Student: An aspartate interrupts a run of alanines on one strand of this target, an esterase from Syntrophus. How does a 70-residue minibinder meet it?
The target sequence: MPRVKIDLPDTFDFSTDIRLRFRDINAGRHLAHDAVLSLAEEARFLFLEHFGYAHLNIEGYGYVAADAAVVYKSQAYFGQVLRIEVAVRDFKRKSCDFVYRLSNRETGQEVARAKTGIVFFDYETQQAVIVPERFRSRFESRSLSAHKN
The starting binder: DNIIIEYNLPKGVTRIYKDGFVDVIQGNVMVRAIAREKSVARLVDEFFPDDAAMIKKGVKEILAEARARQ

The two are predicted to dock like this:
Amino acid sequence: MPRVKIDLPDTFDFSTDIRLRFRDINAGRHLAHDAVLSLAEEARFLFLEHFGYAHLNIEGYGYVAADAAVVYKSQAYFGQVLRIEVAVRDFKRKSCDFVYRLSNRETGQEVARAKTGIVFFDYETQQAVIVPERFRSRFESRSLSAHKN
Amino acid sequence: DNIIIEYNLPKGVTRIYKDGFVDVIQGNVMVRAIAREKSVARLVDEFFPDDAAMIKKGVKEILAEARARQ
């Protein structure tokens, strides 16, 4: 029985569908190990765009993905559409986590889970900064209000 | 081409990248961290608890080797 290393929230803040491309597939004709993080990055960009943020600009600050983890659940193949659900959780002073669930849109089969540690950053000073106030308020309170029950 | 070192271990692989990240892959789990011993160790302890000592020793060695190649 595989151990679940990435806890998923009860609800997600955003969902997008991404069709697997040839470059997402390894020589064995299935989803490459490192492609999950690339797909998660695409989903994170779409999430931020959906909420009105420019590329690498959240209330005047950027961010870096300082770490990540992926847990693979099942295979995925060229031409399939993955549903990628995104949530922002675990806010700290200068960081938060993005959590992703990747599933086959047609079958519902879970393909992978991912988590990316995001550190907010001022590129001019080269220093980490406090999570931008409106971003935290917007998503931290959504996380609290999304608590089922 | 972005990989500096790929290090095969009994249960998995560790890769060091030119952009300053390390991947540790074992079974169905992959972690990625900044190529610093402490950053990698934290994730290894969390995601690979049963093999953490062995993995961290290997990571320390390949980080030292990667630094020497620079």

Tutor: That is target Asp67, which forms a salt bridge with binder Arg42 and touches binder Leu43. Binder Asn28, Met30 and Arg32 make backbone hydrogen bonds with target Tyr72, Val70 and Ala68, respectively. All structures and binding effects here are computed, and none comes from experiment. Each mutant is compared with its parent, the best design up to then.

Student: Does F21Y/F47Y make the binder less effective?

Tutor: No, it is predicted to be more effective, and becomes the parent. On the binder's third strand, Tyr21 hydrogen-bonds to the backbone of target Ala65, which phenylalanine only grazed. On the first helix, Tyr47 keeps target Ala69 and trades Lys5 and Ile6 for Val4. The added hydrogen bond plausibly helps, though either substitution could be responsible.

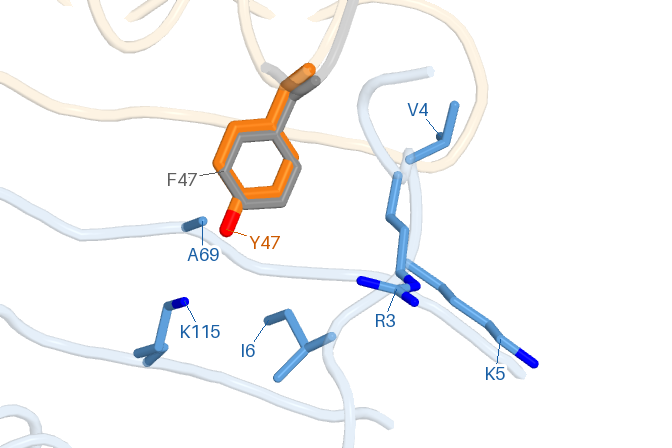
F47Y near target Val4, Lys5, Ile6 and Ala69, with the old side chain gray, the new one orange and target residues blue. Dashes in these pictures mark polar contacts in a single prediction; only those that persist from model to model count as bonds in the text.

Student: What does Y21W/Y47R do to complex formation?

Tutor: It is predicted to be strongly disfavoured, with no reliable placement of the binder. Tryptophan lacks the hydroxyl available to target Ala65, and arginine brings charge beside the nonpolar Val4 and Ala69; either might hurt.

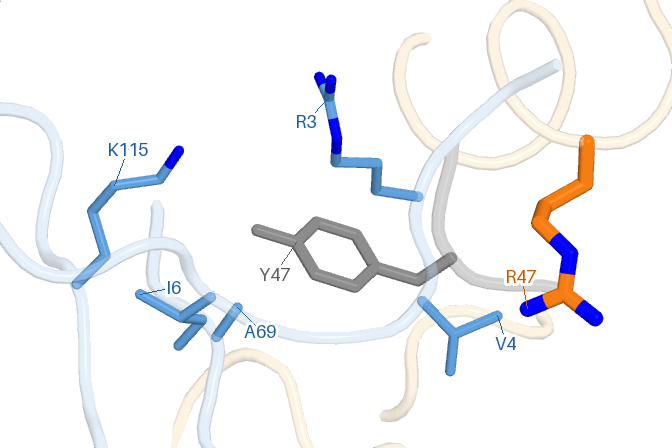
Y47R laid onto the parent's pose, near target Val4, Ala69 and Lys115.

Student: How would you characterise binding with N28K/V29E?

Tutor: Greatly impaired, in the prediction. The binder sits differently, and neither new residue holds a contact. Its loop residue Asn28 had rested against target Tyr72 and hydrogen-bonded to that backbone, an arrangement a long lysine may not support. Glu29 also puts charge where valine brushed target valines.

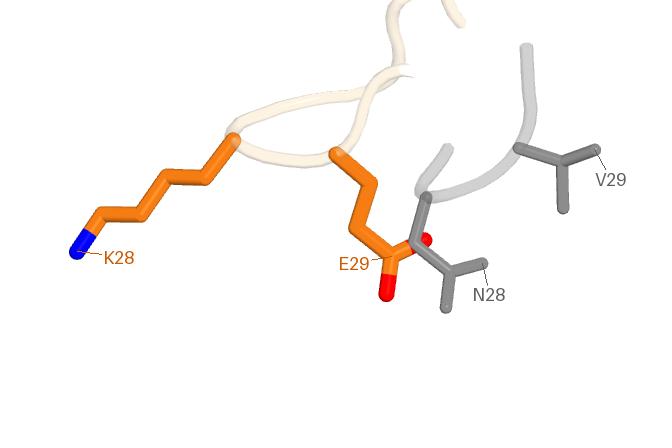
N28K/V29E with the parent laid onto the new pose, and no target residue close enough to draw.

Student: Is the binder less effective with R42H/Y47F?

Tutor: Yes, far less in the model. Histidine, shorter and mostly neutral, loses the salt bridge to target Asp67, and Phe47 moves to target Pro2. Binder Val31 and Leu43 lose their contacts too, despite small gains elsewhere. The starting design accommodated Phe47, so I suspect His42 more.

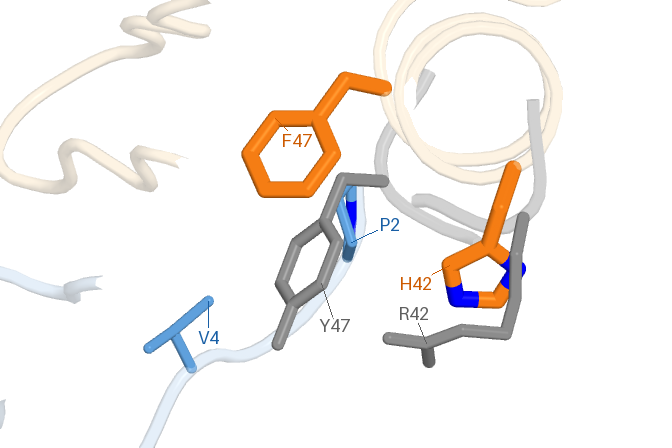
R42H/Y47F near target Pro2 and Val4, with the parent laid onto the new pose.

Student: What is your forecast for the complex with Y21K/V29T?

Tutor: Its formation should be heavily disfavoured. The pose shifts, the hydrogen bond to target Ala65 disappears, and neither new side chain finds a steady partner. Threonine matches valine in size but is more polar, which may suit the neighbouring target valines poorly.

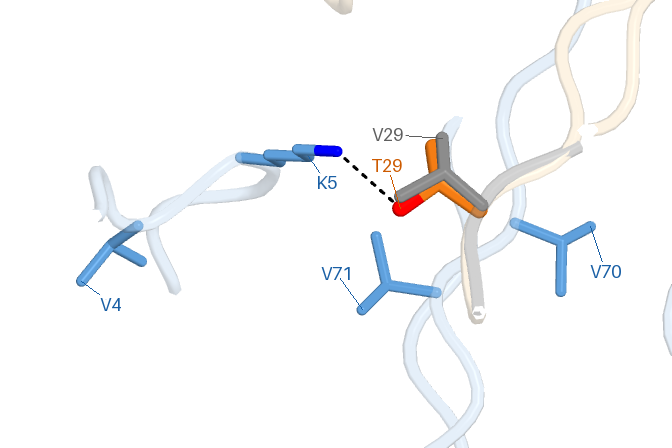
V29T near target Val4, Lys5, Val70 and Val71.

Student: And the binding outcome of V31I/I62L?

Tutor: Predicted binding improves, so both substitutions carry forward. On the binder's fourth strand, Ile31 lies against target Ala69 as valine did, perhaps filling the space better with its extra carbon. Position 62, in the second helix, has no stable target contact either way, so the contacts cannot assign the credit.

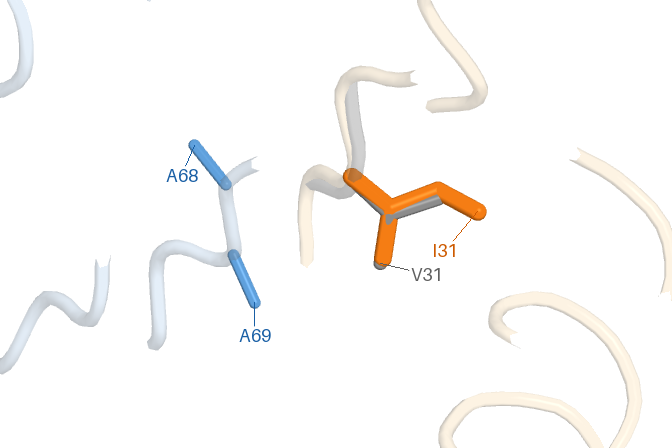
V31I beside target Ala68 and Ala69.

Student: Does V29Q/M30H weaken the binder?

Tutor: Yes, it is expected to be much weaker, and no dependable pose emerges. In the parent, Val29 touches target Val4, while Met30 lies across His33, Leu37 and Val70. Making both strand residues polar probably spoils this largely hydrophobic fit.

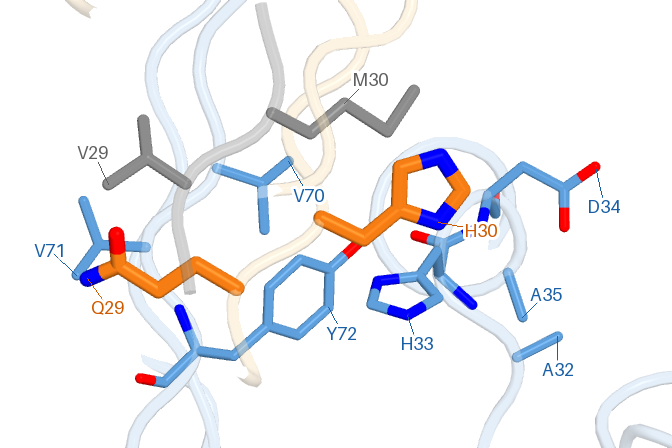
V29Q/M30H laid onto the parent's pose, near target His33, Val70 and Tyr72.

Student: How does P49Y/D51W affect complex formation?

Tutor: The prediction disfavours it. In this binder loop, Tyr49 merely skims target Met1, as proline skimmed Val4, and position 51 stays off the interface. The contacts leave the decline unexplained, though removing proline might loosen the loop.

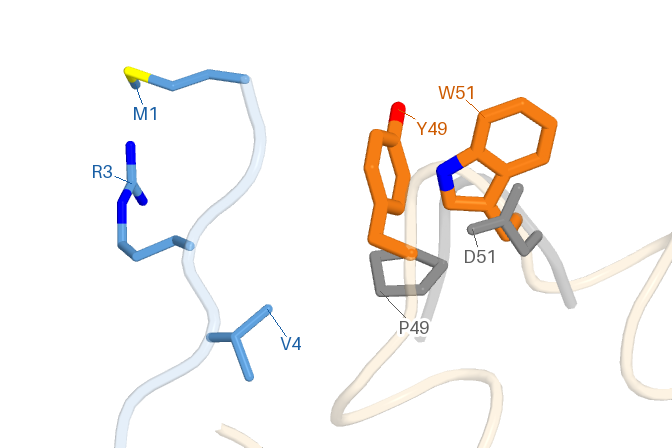
P49Y/D51W near target Met1, Arg3 and Val4.

Student: Describe binding with E46P/Y47V.

Tutor: Severely impaired, as modelled. Val47 keeps target Val4 and gains a backbone hydrogen bond to Arg3, but loses Ala69. Position 46 remains marginal, and binder Tyr21 gains packing against target Ala65, yet the Arg42 salt bridge breaks. Proline may distort the helix carrying that arginine.

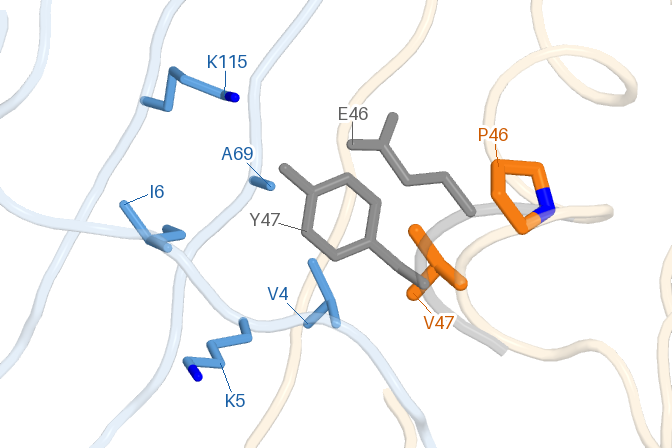
E46P/Y47V near target Val4, Lys5, Ala69 and Lys115.

Student: Is I31Q/Y47W a less effective binder?

Tutor: Yes, by a wide predicted margin. Polar Gln31 only brushes target Ala69, and bulky Trp47 settles against Pro2 and Val4. The binder shifts, adding contact between its Arg32 and target Ala68 but pulling Arg42 and Leu43 off Asp67. Either substitution could have unseated it.

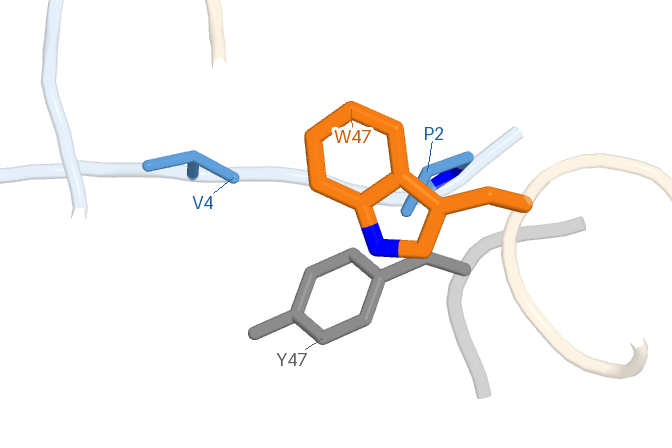
Y47W near target Pro2 and Val4, with the parent laid onto the new pose.

Student: Predict complex formation for R42Y/L43I.

Tutor: It comes out strongly disfavoured. Both helix positions lose target Asp67. Tyrosine cannot supply arginine's positive charge, and isoleucine, branching nearer the backbone, may not reach as leucine does.

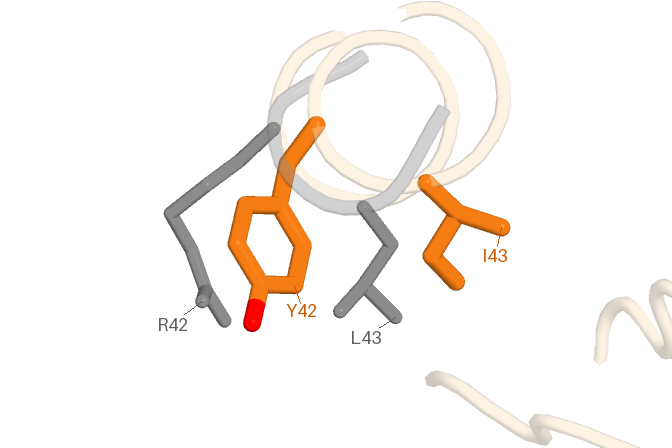
R42Y/L43I with the parent laid onto the new pose, and no target residue within drawing range.

Student: How does V29E/I31V fare in binding?

Tutor: Predicted binding is greatly impaired. Yet Glu29 gains a salt bridge to target Arg3 and hydrogen bonds to the Arg3 and Val4 backbone. Val31 retains target Ala69, while binder Tyr47 loses it and Phe48 picks up target Val4. Earlier parents tolerated Val31, so glutamate is the likelier culprit; its new bonds may not repay the cost of shedding water.

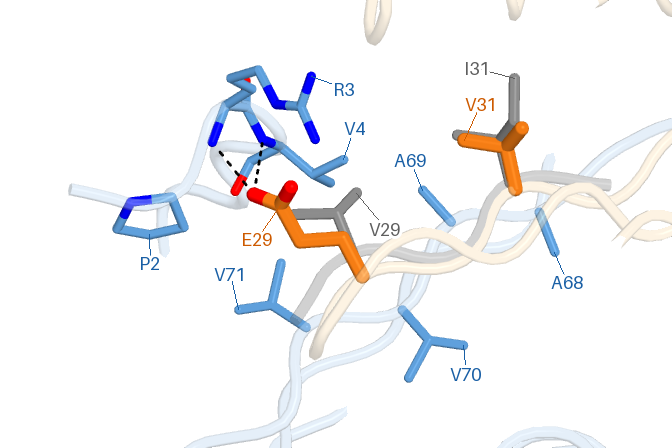
V29E/I31V near target Pro2, Arg3, Val4 and Ala69.

Student: Does R15L/A53E reduce effectiveness?

Tutor: No, the computed binding is better, and this becomes the parent. Position 15 on the second strand and position 53 on the second helix make no lasting target contact before or after. An effect on the binder's fold or overall charge is possible, but the contacts offer no explanation.

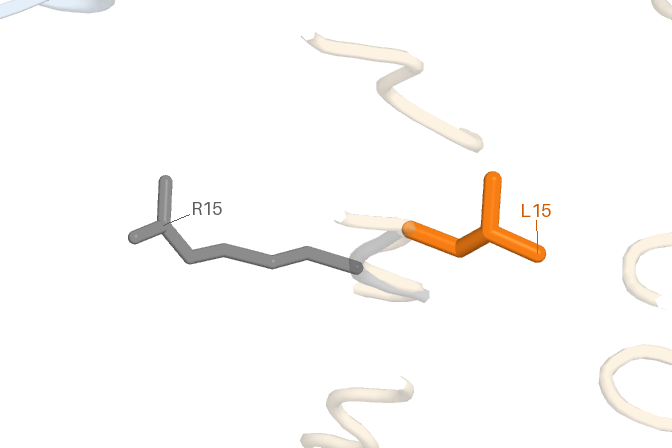
R15L with the preceding parent laid onto the new pose, and no target residue near enough to show.

Student: What happens to the complex with D23N/L43T?

Tutor: Its formation is predicted to be disfavoured. Position 23 stays peripheral, and the smaller Thr43 scarcely reaches target Asp67. The binder slides toward target Pro2 and Val4, giving up the Arg42 salt bridge and its packing against target Tyr72 and Lys5. Leucine may help hold the helix in position.

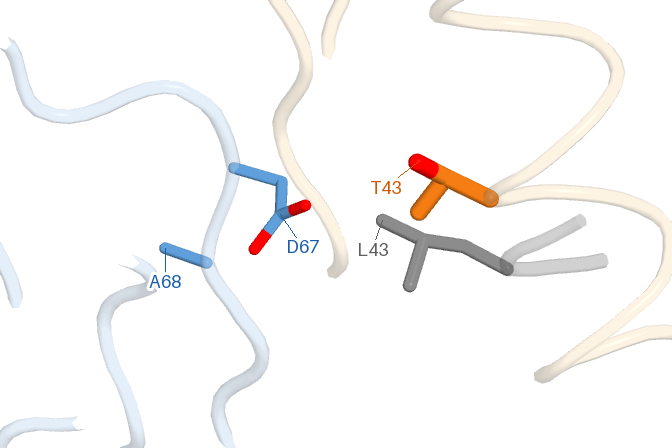
L43T beside target Asp67 and Ala68.

Student: Characterise binding for V29K/L43F.

Tutor: It is expected to be much impaired. Phe43 still meets target Asp67, and Lys29 grazes Val70 and Val71 much as valine did. The contacts say little about why; charge at 29 or extra bulk at 43 could be responsible.

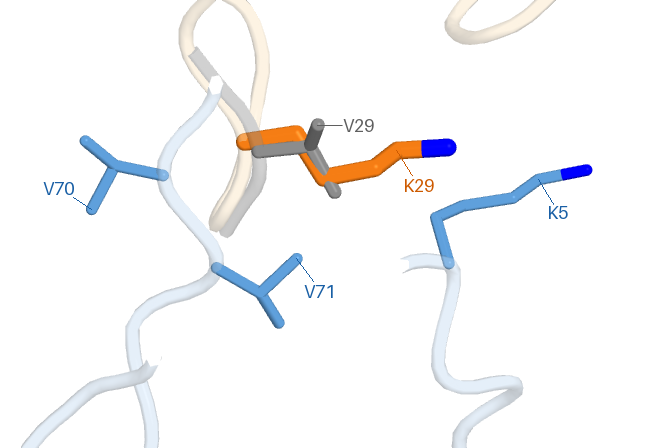
V29K near target Lys5, Val70 and Val71.

Student: Does V29I/M30Y lessen the binder's effectiveness?

Tutor: No, it is predicted to be about equally effective, and the parent stays. Ile29 rests against target Lys5. Tyr30 preserves methionine's contacts with target His33, Leu37 and Val70, including the backbone hydrogen bond. Both offer ample nonpolar surface, which may explain the tolerance.

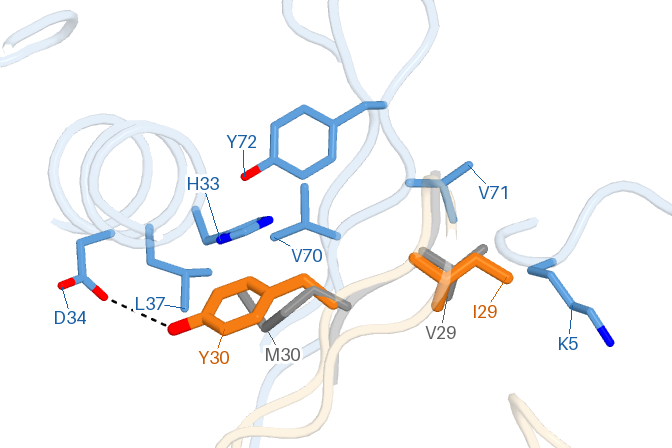
V29I/M30Y near target Lys5, His33, Leu37 and Val70.

Student: What do you expect of complex formation with R32E/I34A?

Tutor: It should be sharply disfavoured, and the binder's position becomes uncertain. In the parent, Arg32 lies against target Leu37 and Ile34 against Ala66, with backbone bonds to Ala68 and Ala66. Shorter side chains could undermine that pairing, and glutamate might be repelled by target Asp34.

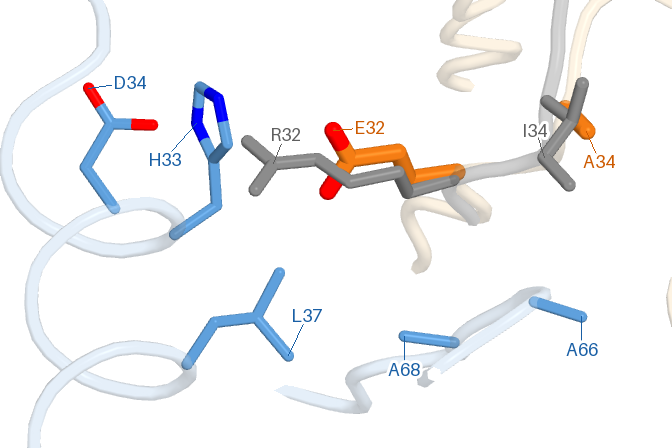
R32E/I34A near target Asp34, Leu37, Ala66 and Ala68.

Student: What is the binding outcome of R32Y/Y47R?

Tutor: Heavily impaired, by prediction. Tyr32 keeps target Leu37 and the backbone bond to Ala68. Arg47 retains target Ala69 and hydrogen-bonds to the Lys5 backbone, but brings its positive charge close to Lys115. Repulsion is plausible, and fits the earlier Arg47 mutant, though neither isolates it.

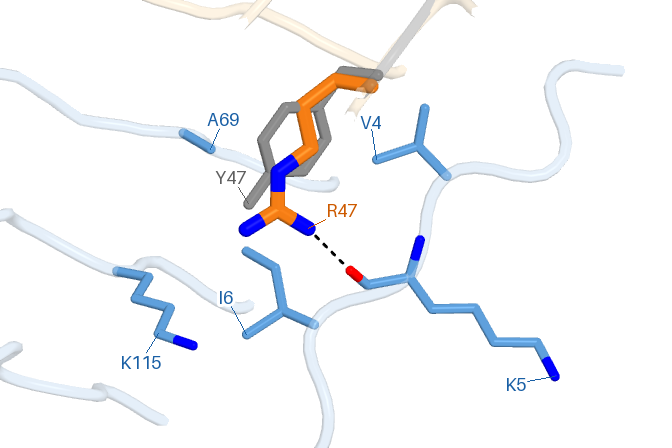
Y47R near target Val4, Lys5, Ala69 and Lys115.

Student: Which design is best overall?

Tutor: The one carrying R15L/F21Y/V31I/F47Y/A53E/I62L. It has a confidently modelled interface and is predicted to bind far better than the start.
Its sequence: DNIIIEYNLPKGVTLIYKDGYVDVIQGNVMIRAIAREKSVARLVDEYFPDDAEMIKKGVKELLAEARARQ

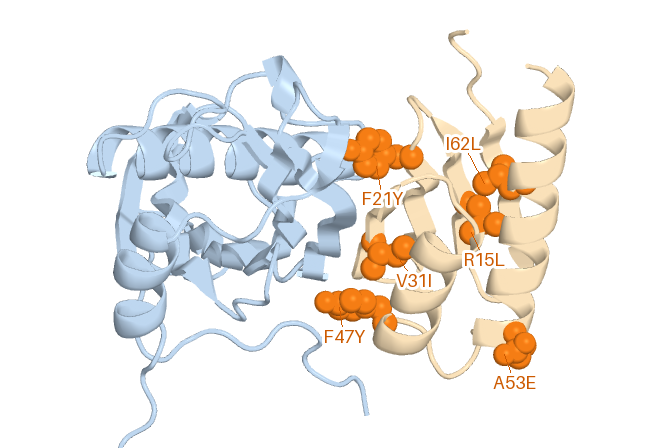
The final complex, with the target pale blue, the binder pale orange and side chains differing from the start as orange spheres.

Student: So what does this target want from a binder?

Tutor: The predictions favour backbone pairing along target Ala66 to Tyr72, through binder Asn28, Met30, Arg32 and Ile34. Around that pairing, they favour valine or isoleucine at 29, methionine or tyrosine at 30, and isoleucine at 31 against target Ala69. Binder Tyr21 supplies a hydrogen bond to target Ala65, and Ile25 contacts target His33. From the helix, Arg42 and Leu43 hold target Asp67, while Tyr47 covers Lys5 and Ala69.

Because the substitutions came in pairs, individual preferences remain inferences. Still, the predictions argue against strongly polar or charged residues at 29 to 31, proline in the first helix, positive charge near target Lys115, and anything that costs the salt bridge to Asp67.